# Minibinder mutations at an interface with ZapC

The target is the cell division protein ZapC from Catenovulum: MLQAKADWYWFYDLESHTLRLNMTEFTFVTACKASKLLPNAKQTQSFNVADNQSYCEFYAVIEEQLGLSEAACVQIALNAVAQTKFVRPEQPKSWYFVPQKHAHKRTMFEQVVLLQSQYASAEFLILEENKDCANLMLLSKSLQLDERKIMKQFECIKVLQDRISSLPKSTITRGKYQA

The starting design is a 72-residue minibinder: MKTFRISYDESKPAPDFSGASPRVRSLLERMAHYARALGLDARLEIKVPDEDVEELERELRGSEALRAERLS

Folding the sequences together gives this model.
Amino acid sequence: MLQAKADWYWFYDLESHTLRLNMTEFTFVTACKASKLLPNAKQTQSFNVADNQSYCEFYAVIEEQLGLSEAACVQIALNAVAQTKFVRPEQPKSWYFVPQKHAHKRTMFEQVVLLQSQYASAEFLILEENKDCANLMLLSKSLQLDERKIMKQFECIKVLQDRISSLPKSTITRGKYQA
Amino acid sequence: MKTFRISYDESKPAPDFSGASPRVRSLLERMAHYARALGLDARLEIKVPDEDVEELERELRGSEALRAERLS
């Protein structure tokens, strides 16, 4: 796992209109949409202890549930922290997704989950949730929502709990994979 | 300073930067380390001093795994 350093900081790049993480001599470009950023995203600020805790927690969830490479876990976890911290909460948009028969059986420990549009199913990471809704980040490269709308990887959407289901057990290699 | 976007393709042979000057070799090795940690779809950028750019670009032309695109 790429380890955070004391000199890491978030900043907003005016030229590219992107939220970024400065990692000493390297810059990581987050997937956050500029139009959805909270005002605090425009201020330079440290990658603090709370950010690092969130990063480690997201990394561990992705590694355990999906068994992806270290590189994939790092990129997902860093984008998850940024999306959670800096992106404006939205109204639920559950109409893009098919209600799930077994949604009430999912436990709160299952943070990597499945949603189904009219066109396809995709894996999402739960960033935040309550009893009614969850804010989710797309993990696949894309997901078609309707005839005109495609979600890109790491974009976020809020939905009612009844749209969310557990991952299928047929993906057994996820829990055993080590980077 | 010139800005490069870097990525790493682990399916390709590891690069050999032994022909570079010590300073540029050290930079390329750090670039490879960070880009490998973020993988092929890395959204990783670095600013390189102007005096190092020519040697850096020459070494990168010979690399399949460490990839770079000059942005400025």

The site on ZapC comprises strand residues R20, M23 and F26 to V29, helix residues E70, A71, V74, Q75 and L78, and loop residues L2, K5, T24, E25, Q178 and A179. The binder initially pairs its strand 2 with the backbone of target T27 and V29, while helix 1 lies against target L2, M23, F26 and F28.

All structures and effects on binding reported here come from computation, not experiment. Each trial mutates the best design so far, called the reference, and is compared with it.

## Strand 2 and the binder's loops

In trial 1, E10D+K47E is computed to be positive for binding. Binder loop position 10 has no stable target contact with either side chain, and position 47, on strand 2, gives up a marginal contact with target E25. Elsewhere, binder Y34 gains a hydrogen bond to target K5, and binder A37 packs against target L2. The gain may be indirect, and neither mutation can be credited alone. Both enter the reference.

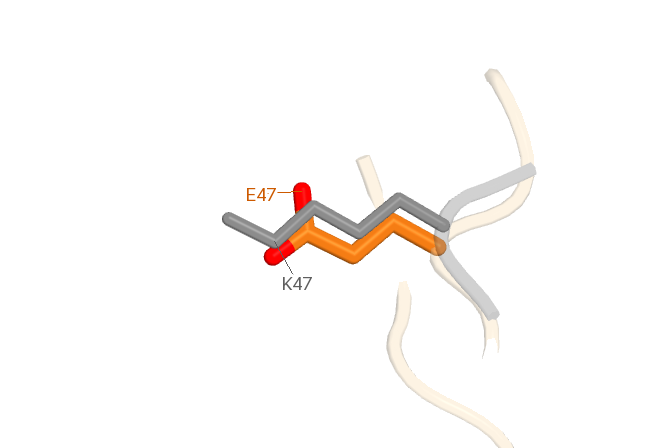
K47E, with no target residue near enough to draw; close-ups show the old side chain in gray, the new one in orange and target residues in blue. These views use one predicted model apiece and draw its polar contacts as dashes; the text follows the consensus of the predictions, so the two can differ.

In trial 2, variant A42V behaves as a severely compromised binder in the prediction. This loop residue only grazes target Q75 before and after, but binder L38 loses its backbone hydrogen bond to Q75, and helix 1 loses some packing against target M23 and F26. A branched side chain may fit the loop poorly and displace the helix. A42 stays.

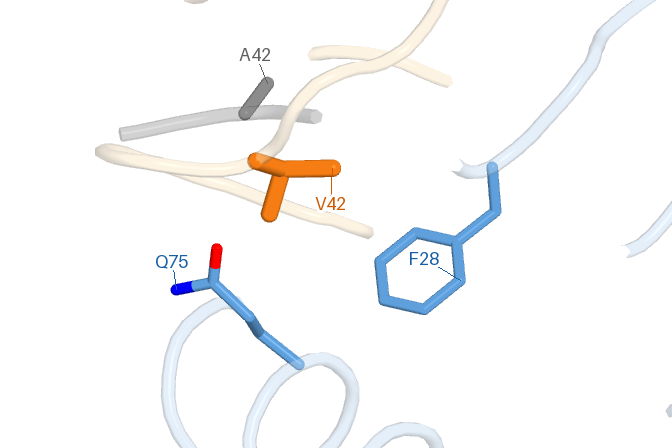
A42V with target F28 and Q75.

In trial 3, the interface after E45A is predicted to be far less stable. Binder E45, on strand 2, forms a salt bridge with target R20, pairs with the backbone of target T27 and packs against target V29. The alanine variant cannot be placed reliably on the target. Alanine can still make backbone hydrogen bonds, so the glutamate's charge and reach are the likely losses. E45 is retained.

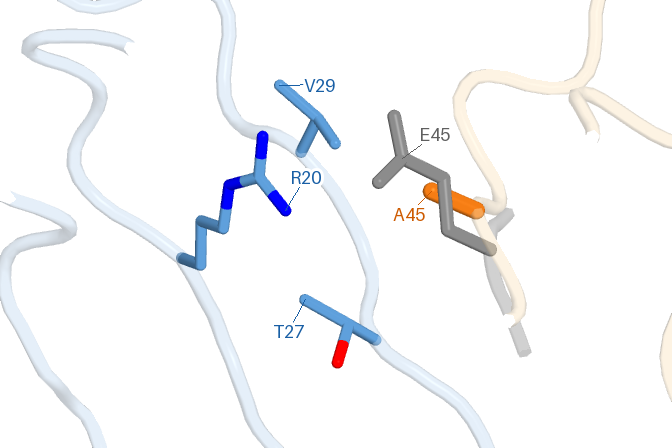
E45A with target R20, T27 and V29.

In trial 4, upon D41T, the complex is expected to form more readily. The aspartate in this binder loop scarcely reaches target Q75, whereas threonine hydrogen-bonds to it and packs against target Q178 and A179. Binder A42 also settles against Q75, although binder L38 loses its contacts there and the bond from binder Y34 to target K5 disappears. Threonine's hydroxyl and methyl groups plausibly suit this partly polar patch better than a carboxylate does. D41T joins the reference.

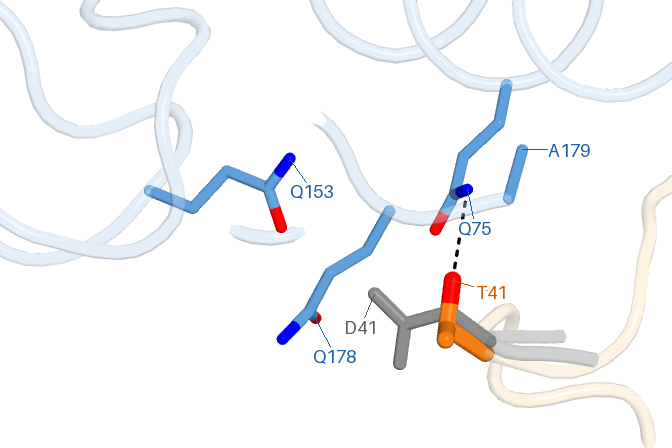
D41T with target Q75, Q153, Q178 and A179.

## From the end of helix 1 through strand 2

In trial 5, L38V+L40V is computed to be strongly negative for binding. Binder L38, on helix 1, packs against target M23, F28 and V74, of which valine reaches only F28. Loop position 40 remains at the fringe of target A179. Binder R43 gains contacts, but binder R30 and Y34 lose packing. The shorter residue at 38 may underfill a hydrophobic patch, although the pair does not isolate this effect. Both leucines stay.

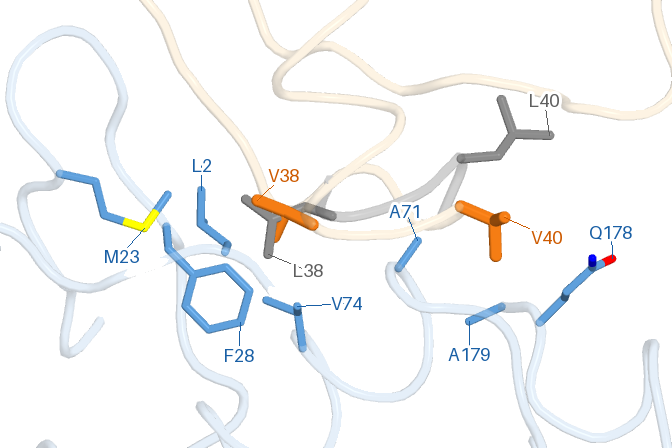
L38V+L40V with target L2, M23, F28, A71, V74, Q178 and A179.

In trial 6, variant T41Q+I46G is modelled as a much poorer binder. Glutamine at loop position 41 still contacts target Q75 and A179, but its hydrogen bond goes to the backbone of target Y177 instead of Q75. On strand 2, binder I46 packs against target E25 and F26, while glycine hardly meets F26. Removing that side chain and making the strand more flexible could explain the loss, though T41Q may contribute. Neither mutation is kept.

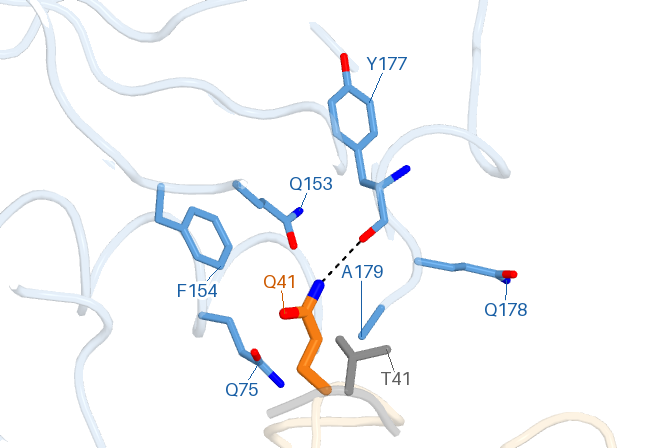
T41Q with target Q75, Q153, F154 and Y177 to A179.

In trial 7, the modelled interface after E47P is far less stable. Both residues make only glancing contact with target E25 in this comparison. Binder R43 and E45 gain contacts, while binder R30, T41 and A42 lose packing against target F26, Q178 and Q75, respectively. Proline lacks an amide hydrogen and restricts the backbone, so it may distort strand 2. E47 remains.

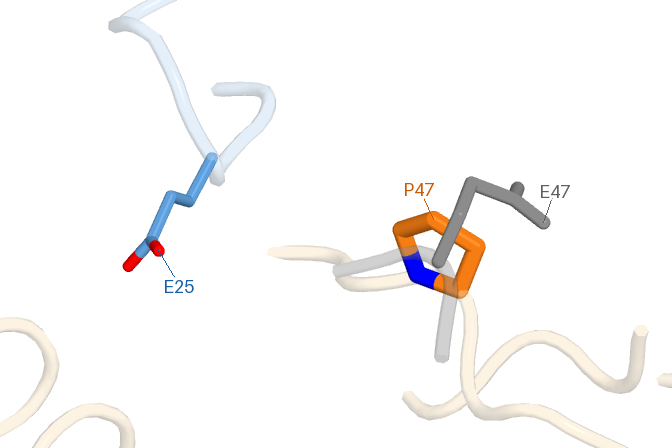
E47P with target E25.

## The surface facing target F26 and V29

In trial 8, upon Y34I+R43V, the complex is predicted to form less readily. Isoleucine on helix 1 preserves the tyrosine's contacts with target L2, M23 and F26. Valine on strand 2 preserves backbone pairing and packing with target V29, and removes a positive charge near target R20. Binder L44 loses its packing against target F26, but the contacts at the mutated positions do not explain the decline. The reference is unchanged.

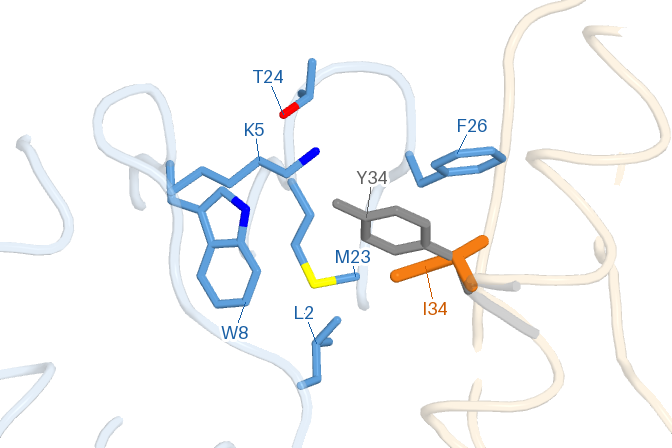
Y34I with target L2, K5, W8, M23, T24 and F26.

In trial 9, R43E+I46L is computed to be very unfavorable for binding. These strand 2 positions contact target V29 and target E25 and F26, respectively, and the variant has no dependable bound arrangement. Glutamate might be expected to complement target R20, but any such benefit is not apparent alongside leucine, which has a different shape and lower strand propensity than isoleucine. Either mutation could be responsible, and both are discarded.

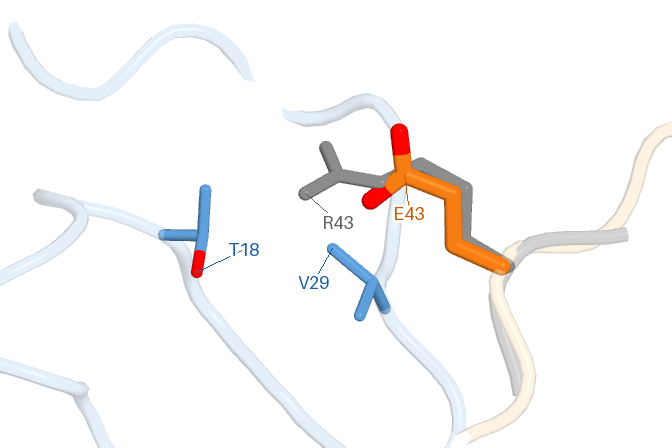
R43E with target T18 and V29.

In trial 10, variant L44R is predicted to be a far weaker binder. Binder L44 extends from strand 2 against target F26 and F28. With arginine, the model finds no convincing placement for the binder, probably because a long, charged side chain is costly to bury against this aromatic surface. L44 stays.

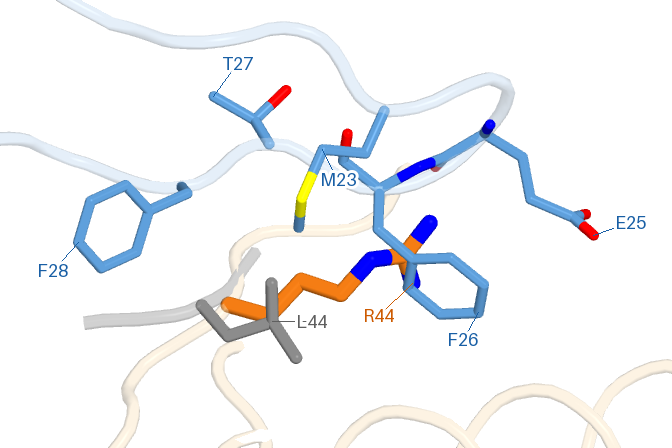
L44R, superposed on the earlier design's pose, with target M23 and E25 to F28.

In trial 11, the interface after Y34F is expected to be much less stable. The helix 1 ring still packs against target L2, M23 and F26. Contacts shift elsewhere, with gains at target Q75 and F28, while binder R30 loses packing against target E25 and F26 and binder T41 leaves target Q178. The hydroxyl, also absent in Y34I, may help position the helix. It makes no steady hydrogen bond to the target in this reference, however, so the size of the loss is unexplained. Y34 is retained.

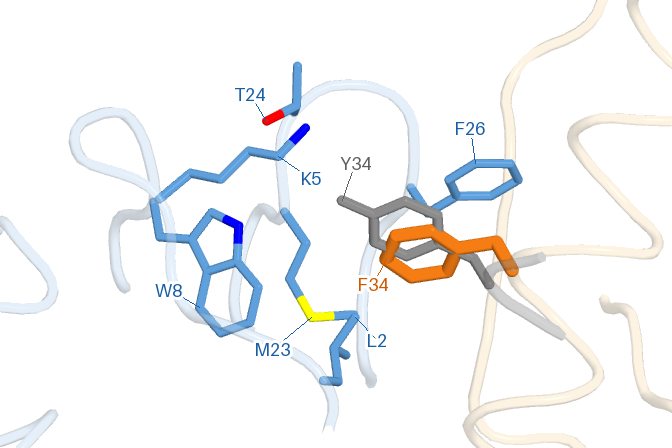
Y34F with target L2, K5, W8, M23, T24 and F26.

## Helix 1 and its neighbors

In trial 12, upon M31S+R36K, the modelled complex forms far less readily. Both positions lie on helix 1. Binder M31 packs against target F26, which serine only brushes, while position 36 stays peripheral to target A71. Lost hydrophobic coverage of F26 is the likelier cause, but the mutations are not tested separately. Neither is adopted.

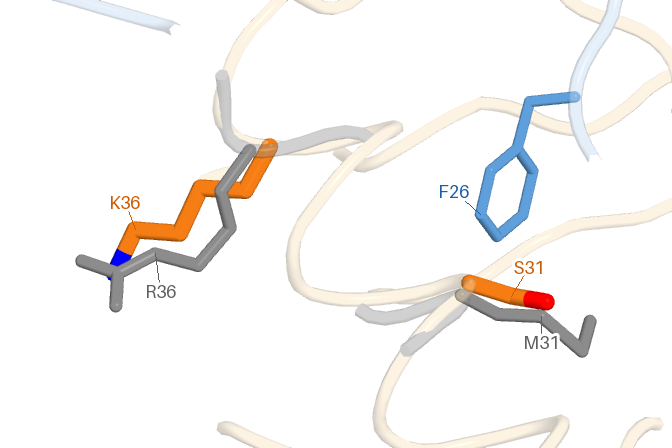
M31S+R36K with target F26.

In trial 13, I6L+L40V is computed to be strongly detrimental to binding. Position 6, on strand 1, still packs against target F26, and valine at loop position 40 only skims target Q178 and A179. Binder R43 gains contacts, while binder R30, A37 and T41 lose packing against target F26, L2 and Q178, respectively. Altered packing within the binder may shift its fit. L40V also appears in trial 5, but is never isolated. The reference stands.

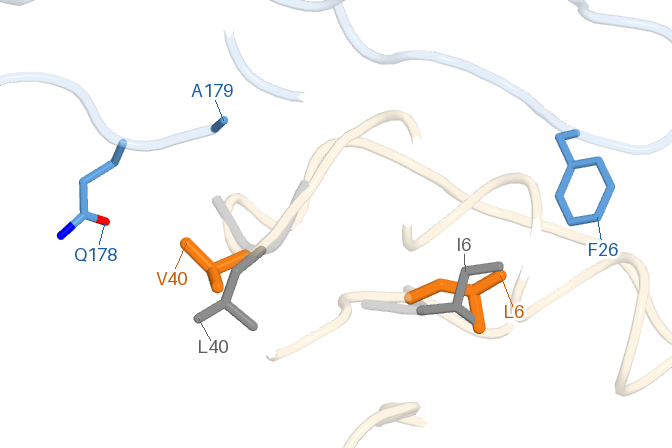
I6L+L40V with target F26, Q178 and A179.

In trial 14, variant R30A+R43M behaves as a heavily compromised binder in the model. Alanine on helix 1 keeps contact with target F26 but loses the arginine's salt bridge and packing with target E25. Methionine on strand 2 maintains the contacts with target V29. The missing salt bridge is a plausible cause, although R43M may share responsibility. Despite a restored hydrogen bond from binder Y34 to target K5, neither mutation is carried forward.

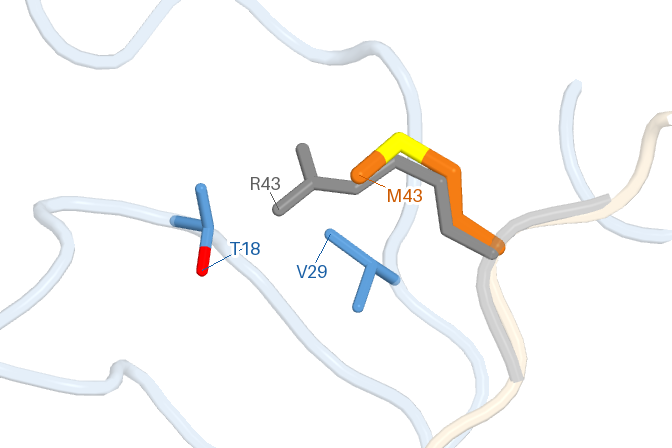
R43M with target T18 and V29.

In trial 15, the predicted interface after R30W+L38F is far less stable. These helix 1 mutations remove the salt-bridge partner of target E25 and enlarge the residue facing target M23, F28 and V74. No reliable complex emerges. Lost charge pairing, crowding by the aromatic rings, or both could account for this. R30 and L38 remain.

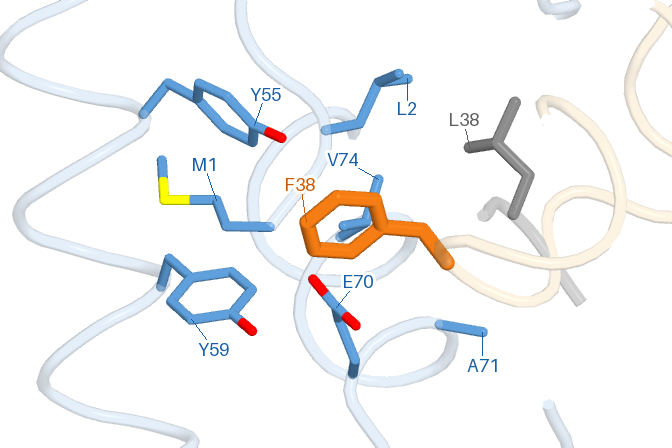
L38F, superposed on the earlier design's pose, with target M1, L2, Y55, Y59, E70, A71 and V74.

In trial 16, upon L40I, the complex is expected to form about as readily as before. The loop residue loses its faint contact with target A179, and binder L38 regains a backbone hydrogen bond to target Q75. Position 40 thus appears to tolerate a branched hydrophobic residue of the same size. With no clear gain, L40 is kept.

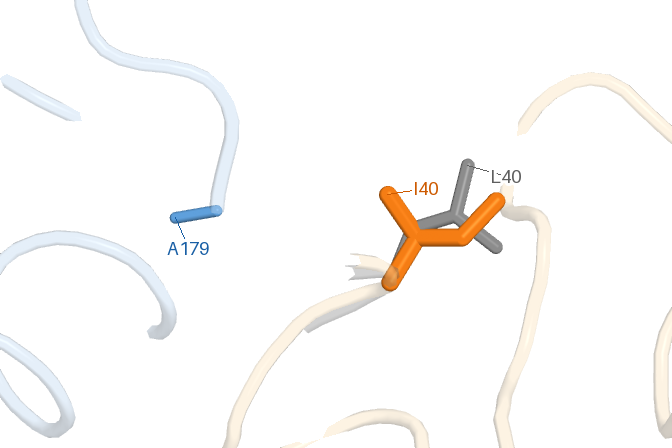
L40I with target A179.

## The resulting interface

The best design is the reference from trial 4, which carries E10D+D41T+K47E. It is predicted to bind far better than the starting design, and its interface is modelled with confidence.

Its sequence is: MKTFRISYDDSKPAPDFSGASPRVRSLLERMAHYARALGLTARLEIEVPDEDVEELERELRGSEALRAERLS

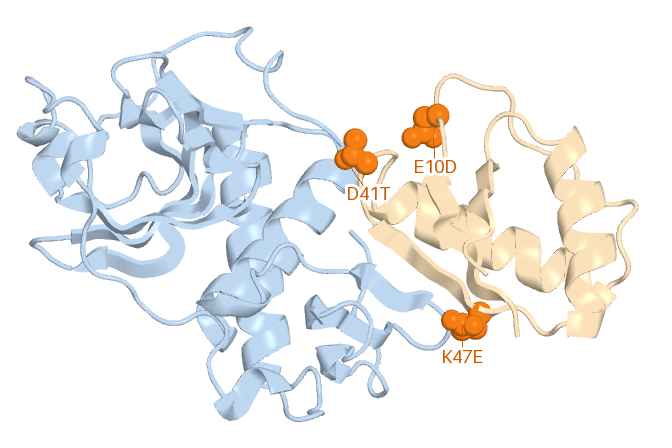
The final complex, with the target in pale blue, the binder in pale orange and side chains that differ from the start as orange spheres.

The predictions favor a binder that pairs a strand with target T27 and V29 and covers the adjoining hydrophobic surface. Binder I6, M31, Y34, L44 and I46 surround target F26, while binder L38 spans target M23, F28 and V74. At the edges, the favored residues are glutamate at 45 for target R20, arginine at 30 for target E25, and threonine at 41 for target Q75, Q178 and A179.

Single mutations argue against alanine at 45, arginine at 44, valine at 42, proline at 47 and phenylalanine in place of tyrosine at 34. Paired mutations suggest, less firmly, that the design should avoid shrinking positions 31 and 46, resizing 38 or removing the charge at 30. Binder R43 lies near the like charge of target R20, yet no variant replacing it is predicted to bind better, although each also carries another mutation.